The binder covers a mostly helical surface on an Smr domain-containing protein from Bacteroidota. Small alanine, valine and serine side chains fill the middle of this patch, with arginines and lysines at either end.

Target sequence: MDRDINTTQRWQEIDVGHLGLRSKEVAHELEMRLAELRAQKKRLVFVIHGYGSSGVGGVTKSAVLAACRSMQKVGKIRLWISVDRLGPGTDLGRSLAAKYPFLKRSSHWNSGNEGASLIEL

Starting binder: MEEFDEEEFRRKLRAALNAGEEGAEALLEVFNEFMEQGMTPEEEKKALEILFEFLDEFEERIRKQQ

Backbone model:
Amino acid sequence: MDRDINTTQRWQEIDVGHLGLRSKEVAHELEMRLAELRAQKKRLVFVIHGYGSSGVGGVTKSAVLAACRSMQKVGKIRLWISVDRLGPGTDLGRSLAAKYPFLKRSSHWNSGNEGASLIEL
Amino acid sequence: MEEFDEEEFRRKLRAALNAGEEGAEALLEVFNEFMEQGMTPEEEKKALEILFEFLDEFEERIRKQQ
Repeated sequence: MDRDINTTQRWQEIDVGHLGLRSKEVAHELEMRLAELRAQKKRLVFVIHGYGSSGVGGVTKSAVLAACRSMQKVGKIRLWISVDRLGPGTDLGRSLAAKYPFLKRSSHWNSGNEGASLIEL
Repeated sequence: MEEFDEEEFRRKLRAALNAGEEGAEALLEVFNEFMEQGMTPEEEKKALEILFEFLDEFEERIRKQQ
């Protein structure tokens, strides 16, 4: 069954910022959770990771972003964008909203949140 | 393209870790620099594992200061 209508009107959310995991474990957990969601035909996932250059949130964020770059290169995800860029002010934000109009109803849309990223599967 | 120089990668990560002020973002930037040079899947896996070692070391330093 094609679940695009249901999945394009909704997104999933994963919080990896409160697990107490080392960076490799954060990346592994993310990859496993995304693989499960991909198998369920989900398309959009917000990953909560935290931020802050001098804090633990920044470590988790960096691990997530590095994992995303690696996964995109091998085709496991289509793209990712930091939520602070998810809005009408960026080309990528506008392109994603054109593809998934319901994103404009998300609290993450145009929020400036540096502690989360959106992933398209 | 140039081969992945693991020793140089580690040196740059160590320097970024020791500078301290830009934190985890500095480590990520070194990783992104090397990823842009082109690497095989095996080299990427190794580079990612090395990055995680340095990120974890940085986190440990933060926790000791708190």

The binder lays its second and third helices across the patch. All structures and outcomes here are computed, so the effects on binding, however plausible, remain predictions. Each mutant is built from and compared with the baseline, the best design so far.

## Mutant 1

A24G+L55V+E59D ranks far lower than the starting design. Binder Ala24 and Glu59 normally meet target Val59, while binder Leu55 covers target Ser23, Ser62 and Ala63. All three side chains shrink, perhaps removing too much packing, but no reliable pose emerges to confirm this.

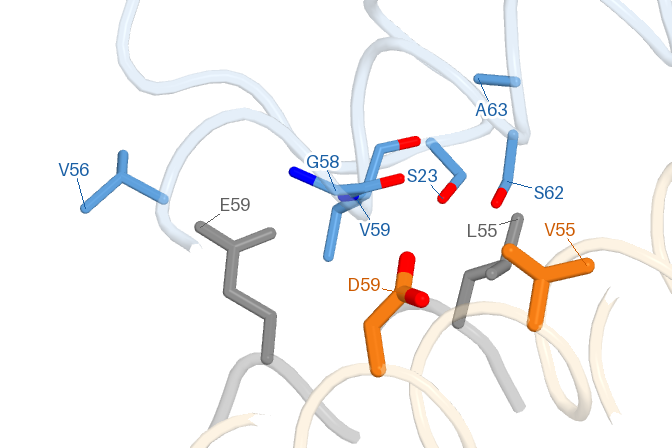
L55V and E59D near target Ser23, Val56, Val59 and Ser62, with old side chains gray, new ones orange and target residues blue. Here and below, any dashes link polar atoms that lie close in one sampled model; the text goes by what most predictions agree on, which may be fewer bonds.

## Mutant 2

L48T+F52W also ranks far lower. Binder Thr48 loses the leucine's contact with target Ala66. Binder Trp52 keeps the phenylalanine's contacts with target Ser23, Lys24 and Ala27 but misses Ala63. Either change could loosen the central packing.

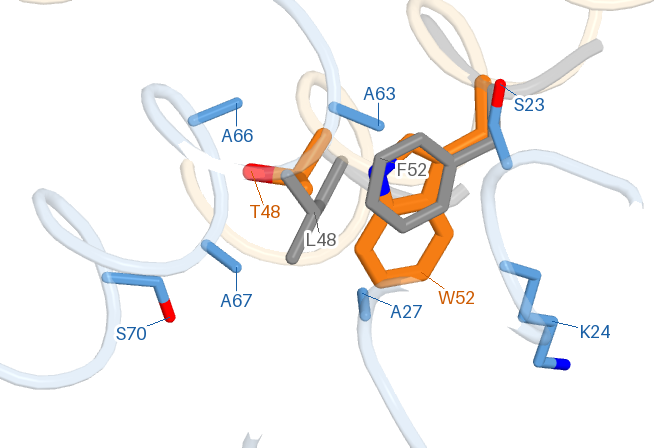
F52W and L48T beside target Lys24, Ala27, Ala63 and Ala66.

## Mutant 3

L28T+N32E+E44Q leaves the ranking about level. Binder Leu28 covers target Ser62, Leu65 and Ala66, whereas threonine only grazes Ser62. New polar contacts may compensate: binder Glu32 pairs with target Arg69, and binder Gln44 trades a salt bridge to target Lys73 for hydrogen bonds to Ser70.

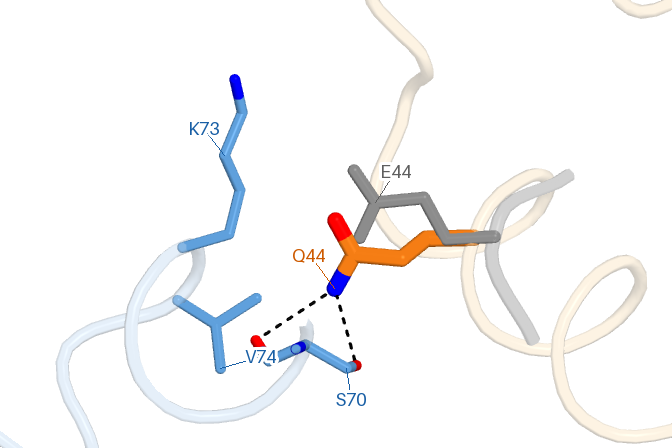
E44Q beside target Ser70 and Lys73.

## Mutant 4

With L28M+M35F, the rank hardly moves. Binder Met28 keeps the leucine's partners, and binder Phe35 reaches beyond target Arg69 to Ser70 and Lys73. Losses elsewhere, including binder Ala24's backbone hydrogen bond to target Ser62, may offset the wider coverage.

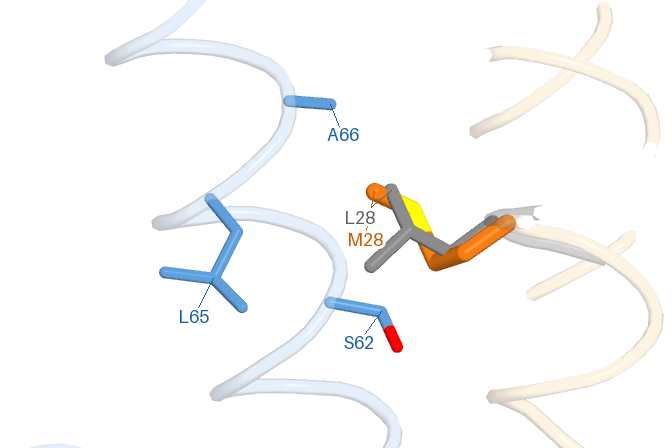
L28M beside target Ser62, Leu65 and Ala66.

## Mutant 5

G23H+M35Q ranks about the same as the baseline. Binder Gly23, in a loop, only brushes target Ser53, and histidine finds no lasting partner. Binder Gln35 lies against target Arg69 as methionine does and adds a hydrogen bond, so a polar side chain seems acceptable here.

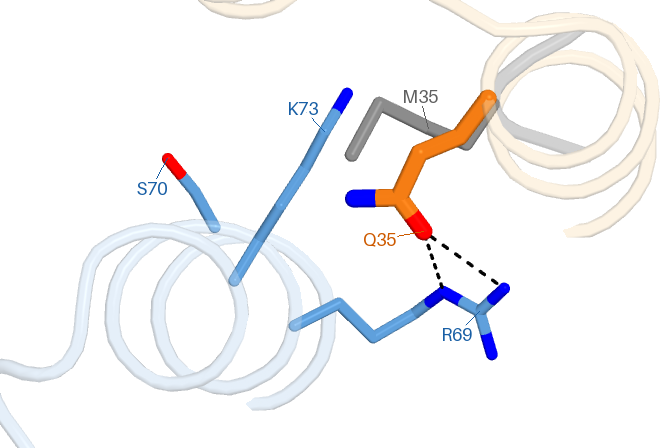
M35Q near target Arg69, Ser70 and Lys73.

## Mutant 6

F52Y+R63K makes little difference to the rank. Binder Tyr52 preserves all the phenylalanine's contacts, including target Ala63, which tryptophan misses. Binder Lys63 gives up only the arginine's faint touch on target Val56.

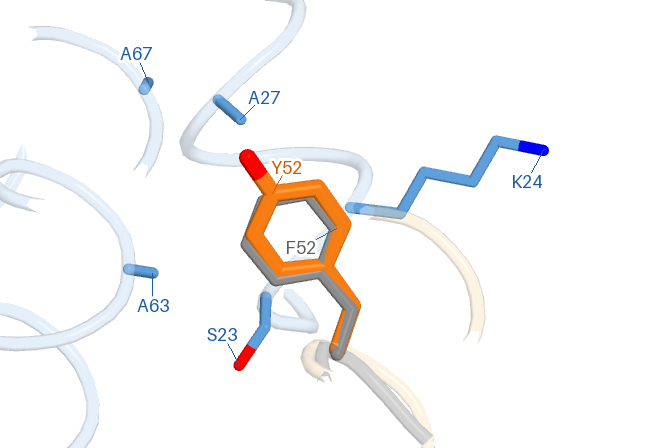
F52Y among target Ser23, Lys24, Ala27 and Ala63.

## Mutant 7

N32K+F52A drops far lower and has no dependable pose. Alanine removes the binder ring that bridges target Ala27 and Ala63, while binder Lys32 would put positive charge near target Arg69. Both are plausible causes.

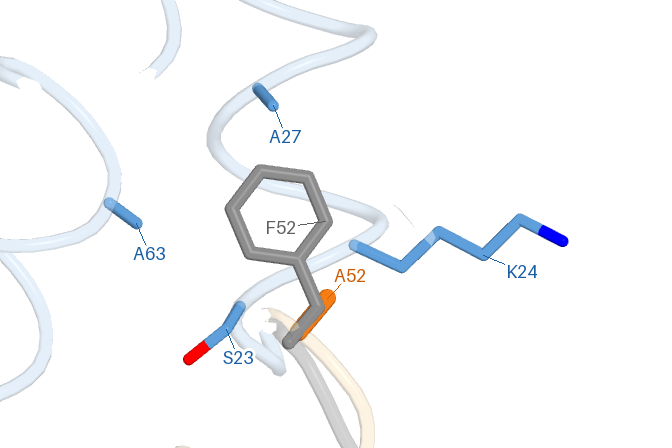
F52A among target Ser23, Lys24, Ala27 and Ala63.

## Mutant 8

E21L+L48F+F52Y ranks far lower. Binder Tyr52 again keeps its contacts, Leu21 only skims target Ser53 and Ser54, and binder Phe48 adds target Ser70 to Ala66. The contacts do not explain the drop, though tyrosine's earlier tolerance points toward the other mutations or the combination.

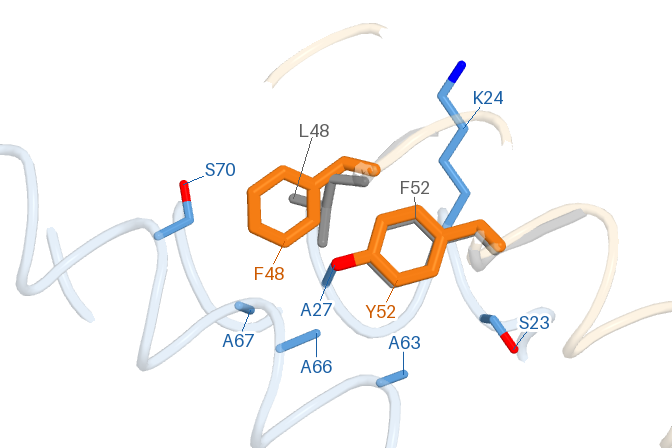
F52Y and L48F near target Ala27, Ala63, Ala66 and Ser70.

## Mutant 9

M35F+P41R ranks higher and becomes the baseline. Binder Phe35 spans target Arg69, Ser70 and Lys73, where methionine meets only Arg69; a flat ring can rest on the carbon stems of such long, charged side chains. Binder Arg41 lightly touches target Val74, and binder Asn32 gains a hydrogen bond to Arg69. Since M35F brings no gain alongside L28M, it cannot take sole credit.

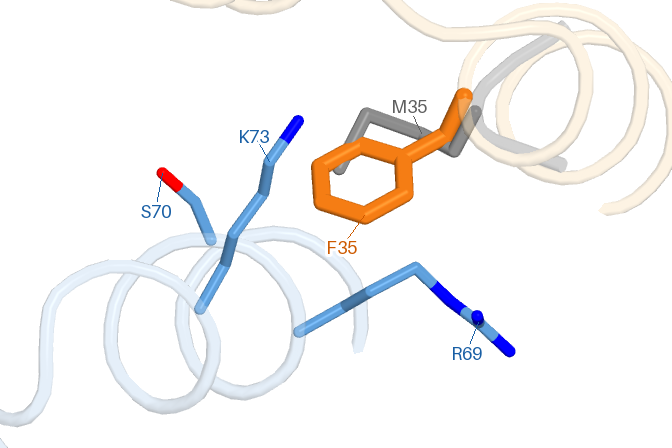
M35F beside target Arg69, Ser70 and Lys73.

## Mutant 10

Against this new baseline, L48F+F58M+R63A ranks far lower. Binder Met58 still meets target Val59, and binder Ala63 sheds only a marginal contact. Binder Phe48 spreads from target Ala66 to Ala67 and Ser70, but binder Leu55 loses target Ser62. The rigid ring may disturb neighboring packing, which would also fit mutant 8.

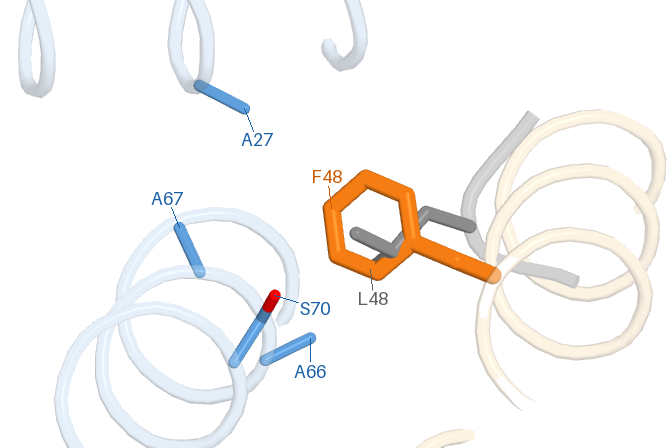
L48F beside target Ala66, Ala67 and Ser70.

## Mutant 11

L28V+I62V falls far lower. Binder Val28 retains target Ser62 but loses Leu65 and Ala66, and binder Val62 has only a tenuous contact with target Gly55, where isoleucine packs. Thinner packing is a possible cause, although mutant 3 absorbs a similar loss at binder position 28.

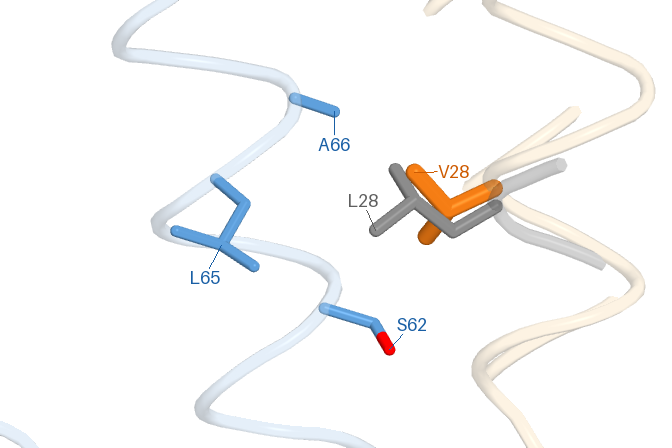
L28V beside target Ser62, Leu65 and Ala66.

## Mutant 12

D56W+F58L ranks far lower as well. Binder Asp56 hydrogen-bonds to both the backbone and side chain of target Ser23; tryptophan loses these bonds and merely leans on target Arg22. Binder Leu58 maintains contact with target Val59, so the missing aspartate is the likelier explanation.

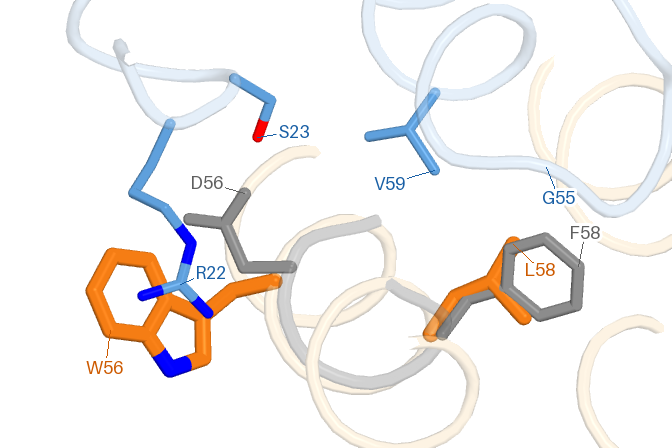
D56W and F58L near target Arg22, Ser23 and Val59.

## Mutant 13

For N32D+F35M, the rank is far lower. Returning binder position 35 to methionine gives up target Ser70 and Lys73. Binder Asp32 replaces the asparagine's hydrogen bond to target Arg69 with a salt bridge, but complementary charge does not rescue this pair.

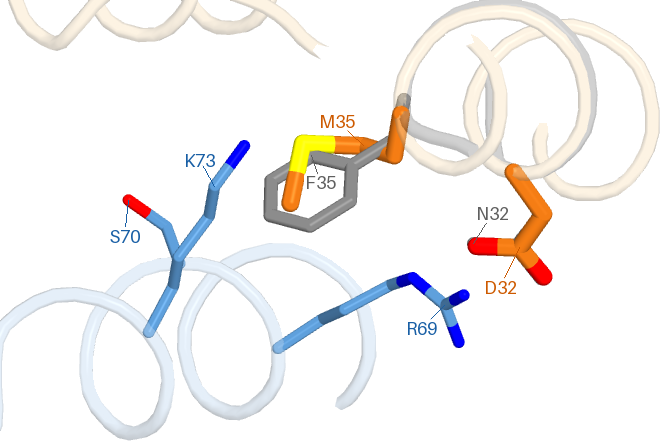
F35M and N32D beside target Arg69, Ser70 and Lys73.

## Mutant 14

E25Y+L55Q+F58I lands far lower, with its placement uncertain. Binder Glu25 ordinarily just brushes target Ser62, and binder Phe58 rests on target Val59. Replacing binder Leu55 with glutamine may be costly because it would bury a polar amide against target Ala63.

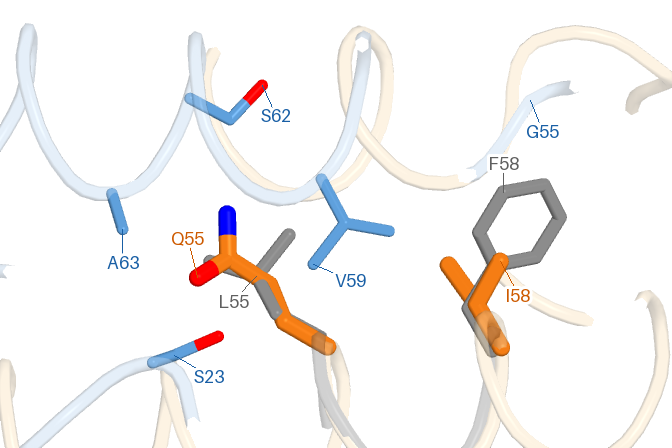
L55Q and F58I near target Ser23, Val59, Ser62 and Ala63, with the mutant laid onto the baseline's pose.

## Mutant 15

N32D+R41K+E59Y ranks far lower and yields no trustworthy pose. The original binder residues meet target Arg69, Val74, and the Val56/Val59 pair, respectively. Tyrosine might crowd those valines, but N32D, shared with mutant 13, is also suspect.

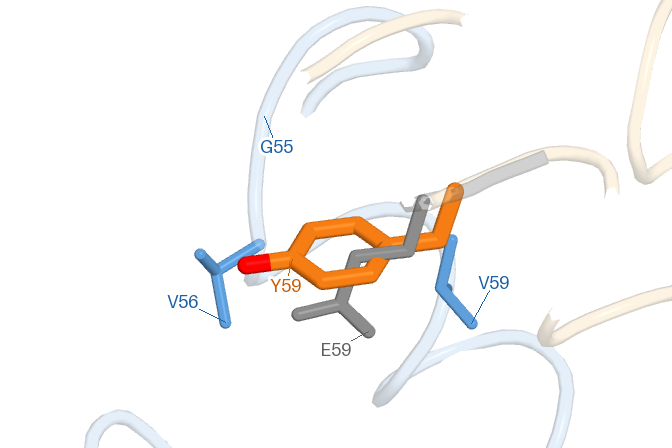
E59Y beside target Gly55, Val56 and Val59.

## Mutant 16

F35A+E49R ranks lower. Binder Ala35 keeps only target Arg69, and binder Asn32 loses its hold on that arginine, suggesting that the ring supports its neighbor. Binder Arg49 makes no stable contact and brings positive charge to a position near target Lys24.

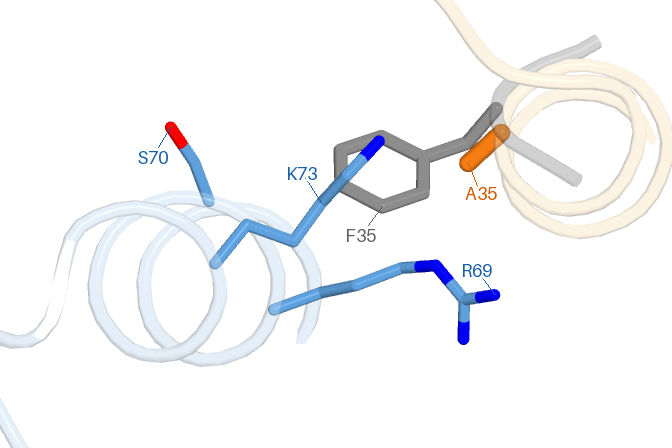
F35A beside target Arg69, Ser70 and Lys73.

## Mutant 17

E44M+E49D+E60D ranks higher and becomes the baseline. Binder Met44 exchanges a salt bridge to target Lys73 for packing on Ser70 and Lys73. Binder Asp49 and Asp60 form salt bridges with target Lys24 and Arg22, respectively, where the longer glutamates make little or no contact. Binder Glu59 also engages Arg22. Better charge pairing and packing may both contribute.

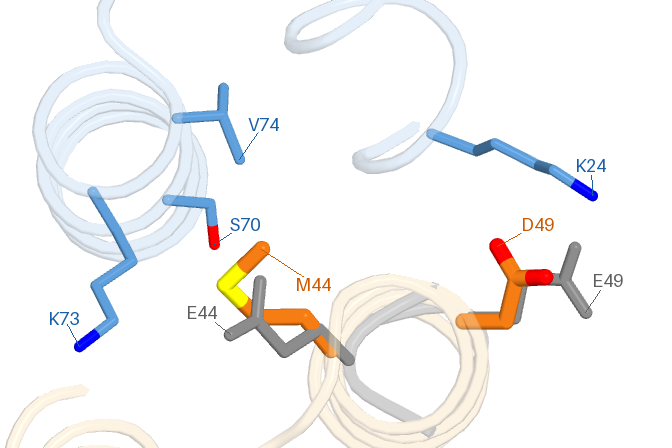
E44M and E49D near target Lys24, Ser70 and Lys73.

## Mutant 18

L48M+E59K+R63L ranks roughly level with that baseline. Binder Met48 adds target Ala67 and Ser70, perhaps fitting more easily than phenylalanine because it can bend. Binder Lys59 still covers target Val56 and Val59 but loses the salt bridge to Arg22. Binder Leu63 removes a positive charge near that arginine, possibly balancing the loss.

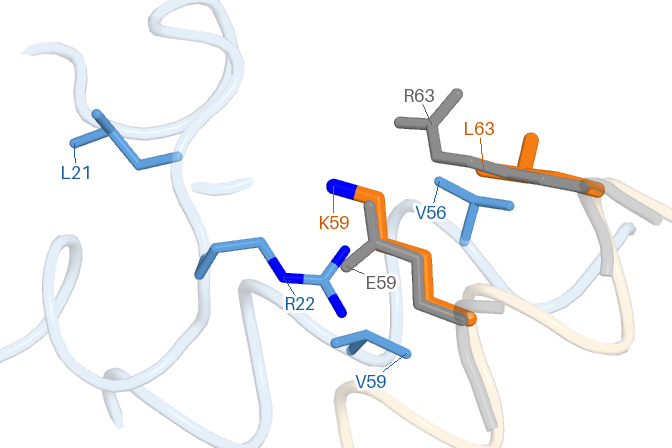
E59K and R63L near target Arg22, Val56 and Val59.

## What the target wants

The best design is mutant 17, which carries M35F+P41R+E44M+E49D+E60D. It ranks far higher than the start, and its interface is predicted with confidence.

Final binder: MEEFDEEEFRRKLRAALNAGEEGAEALLEVFNEFFEQGMTREEMKKALDILFEFLDEFEDRIRKQQ

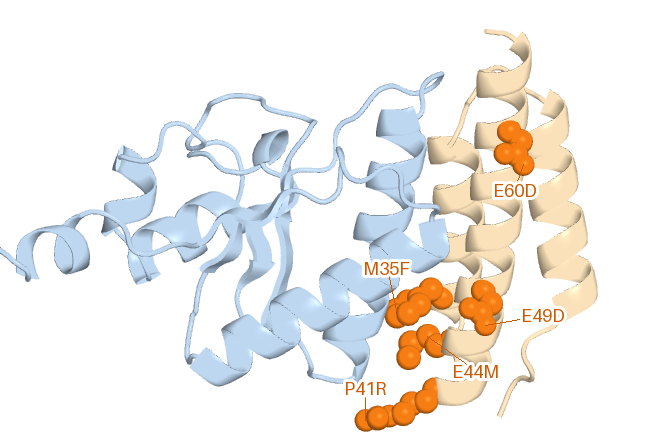
The final complex, with the target pale blue, the binder pale orange and side chains that differ from the start as orange spheres.

The predictions favor a closely fitted nonpolar center on the binder: phenylalanine or tyrosine at 52 across target Ala27 and Ala63, leucine at 55, and leucine or methionine at 28 and 48 around target Ala66. Binder Ala24, Phe58 and Ile62 extend this packing over target Val59 and Gly55.

At the end bearing target Arg69, Ser70 and Lys73, the favored binder has Asn32, an aromatic Phe35 and a flexible Met44, with Arg41 reaching target Val74. At the other end, it has short acids: binder Asp56 for target Ser23, Asp49 for target Lys24 and Asp60 for target Arg22.

The predictions argue against alanine or tryptophan at binder position 52, threonine or phenylalanine at 48, valine or glutamine at 55, tryptophan at 56, alanine at 35, and lysine or aspartate at 32. Each appears only alongside other mutations, so these cautions are inferences.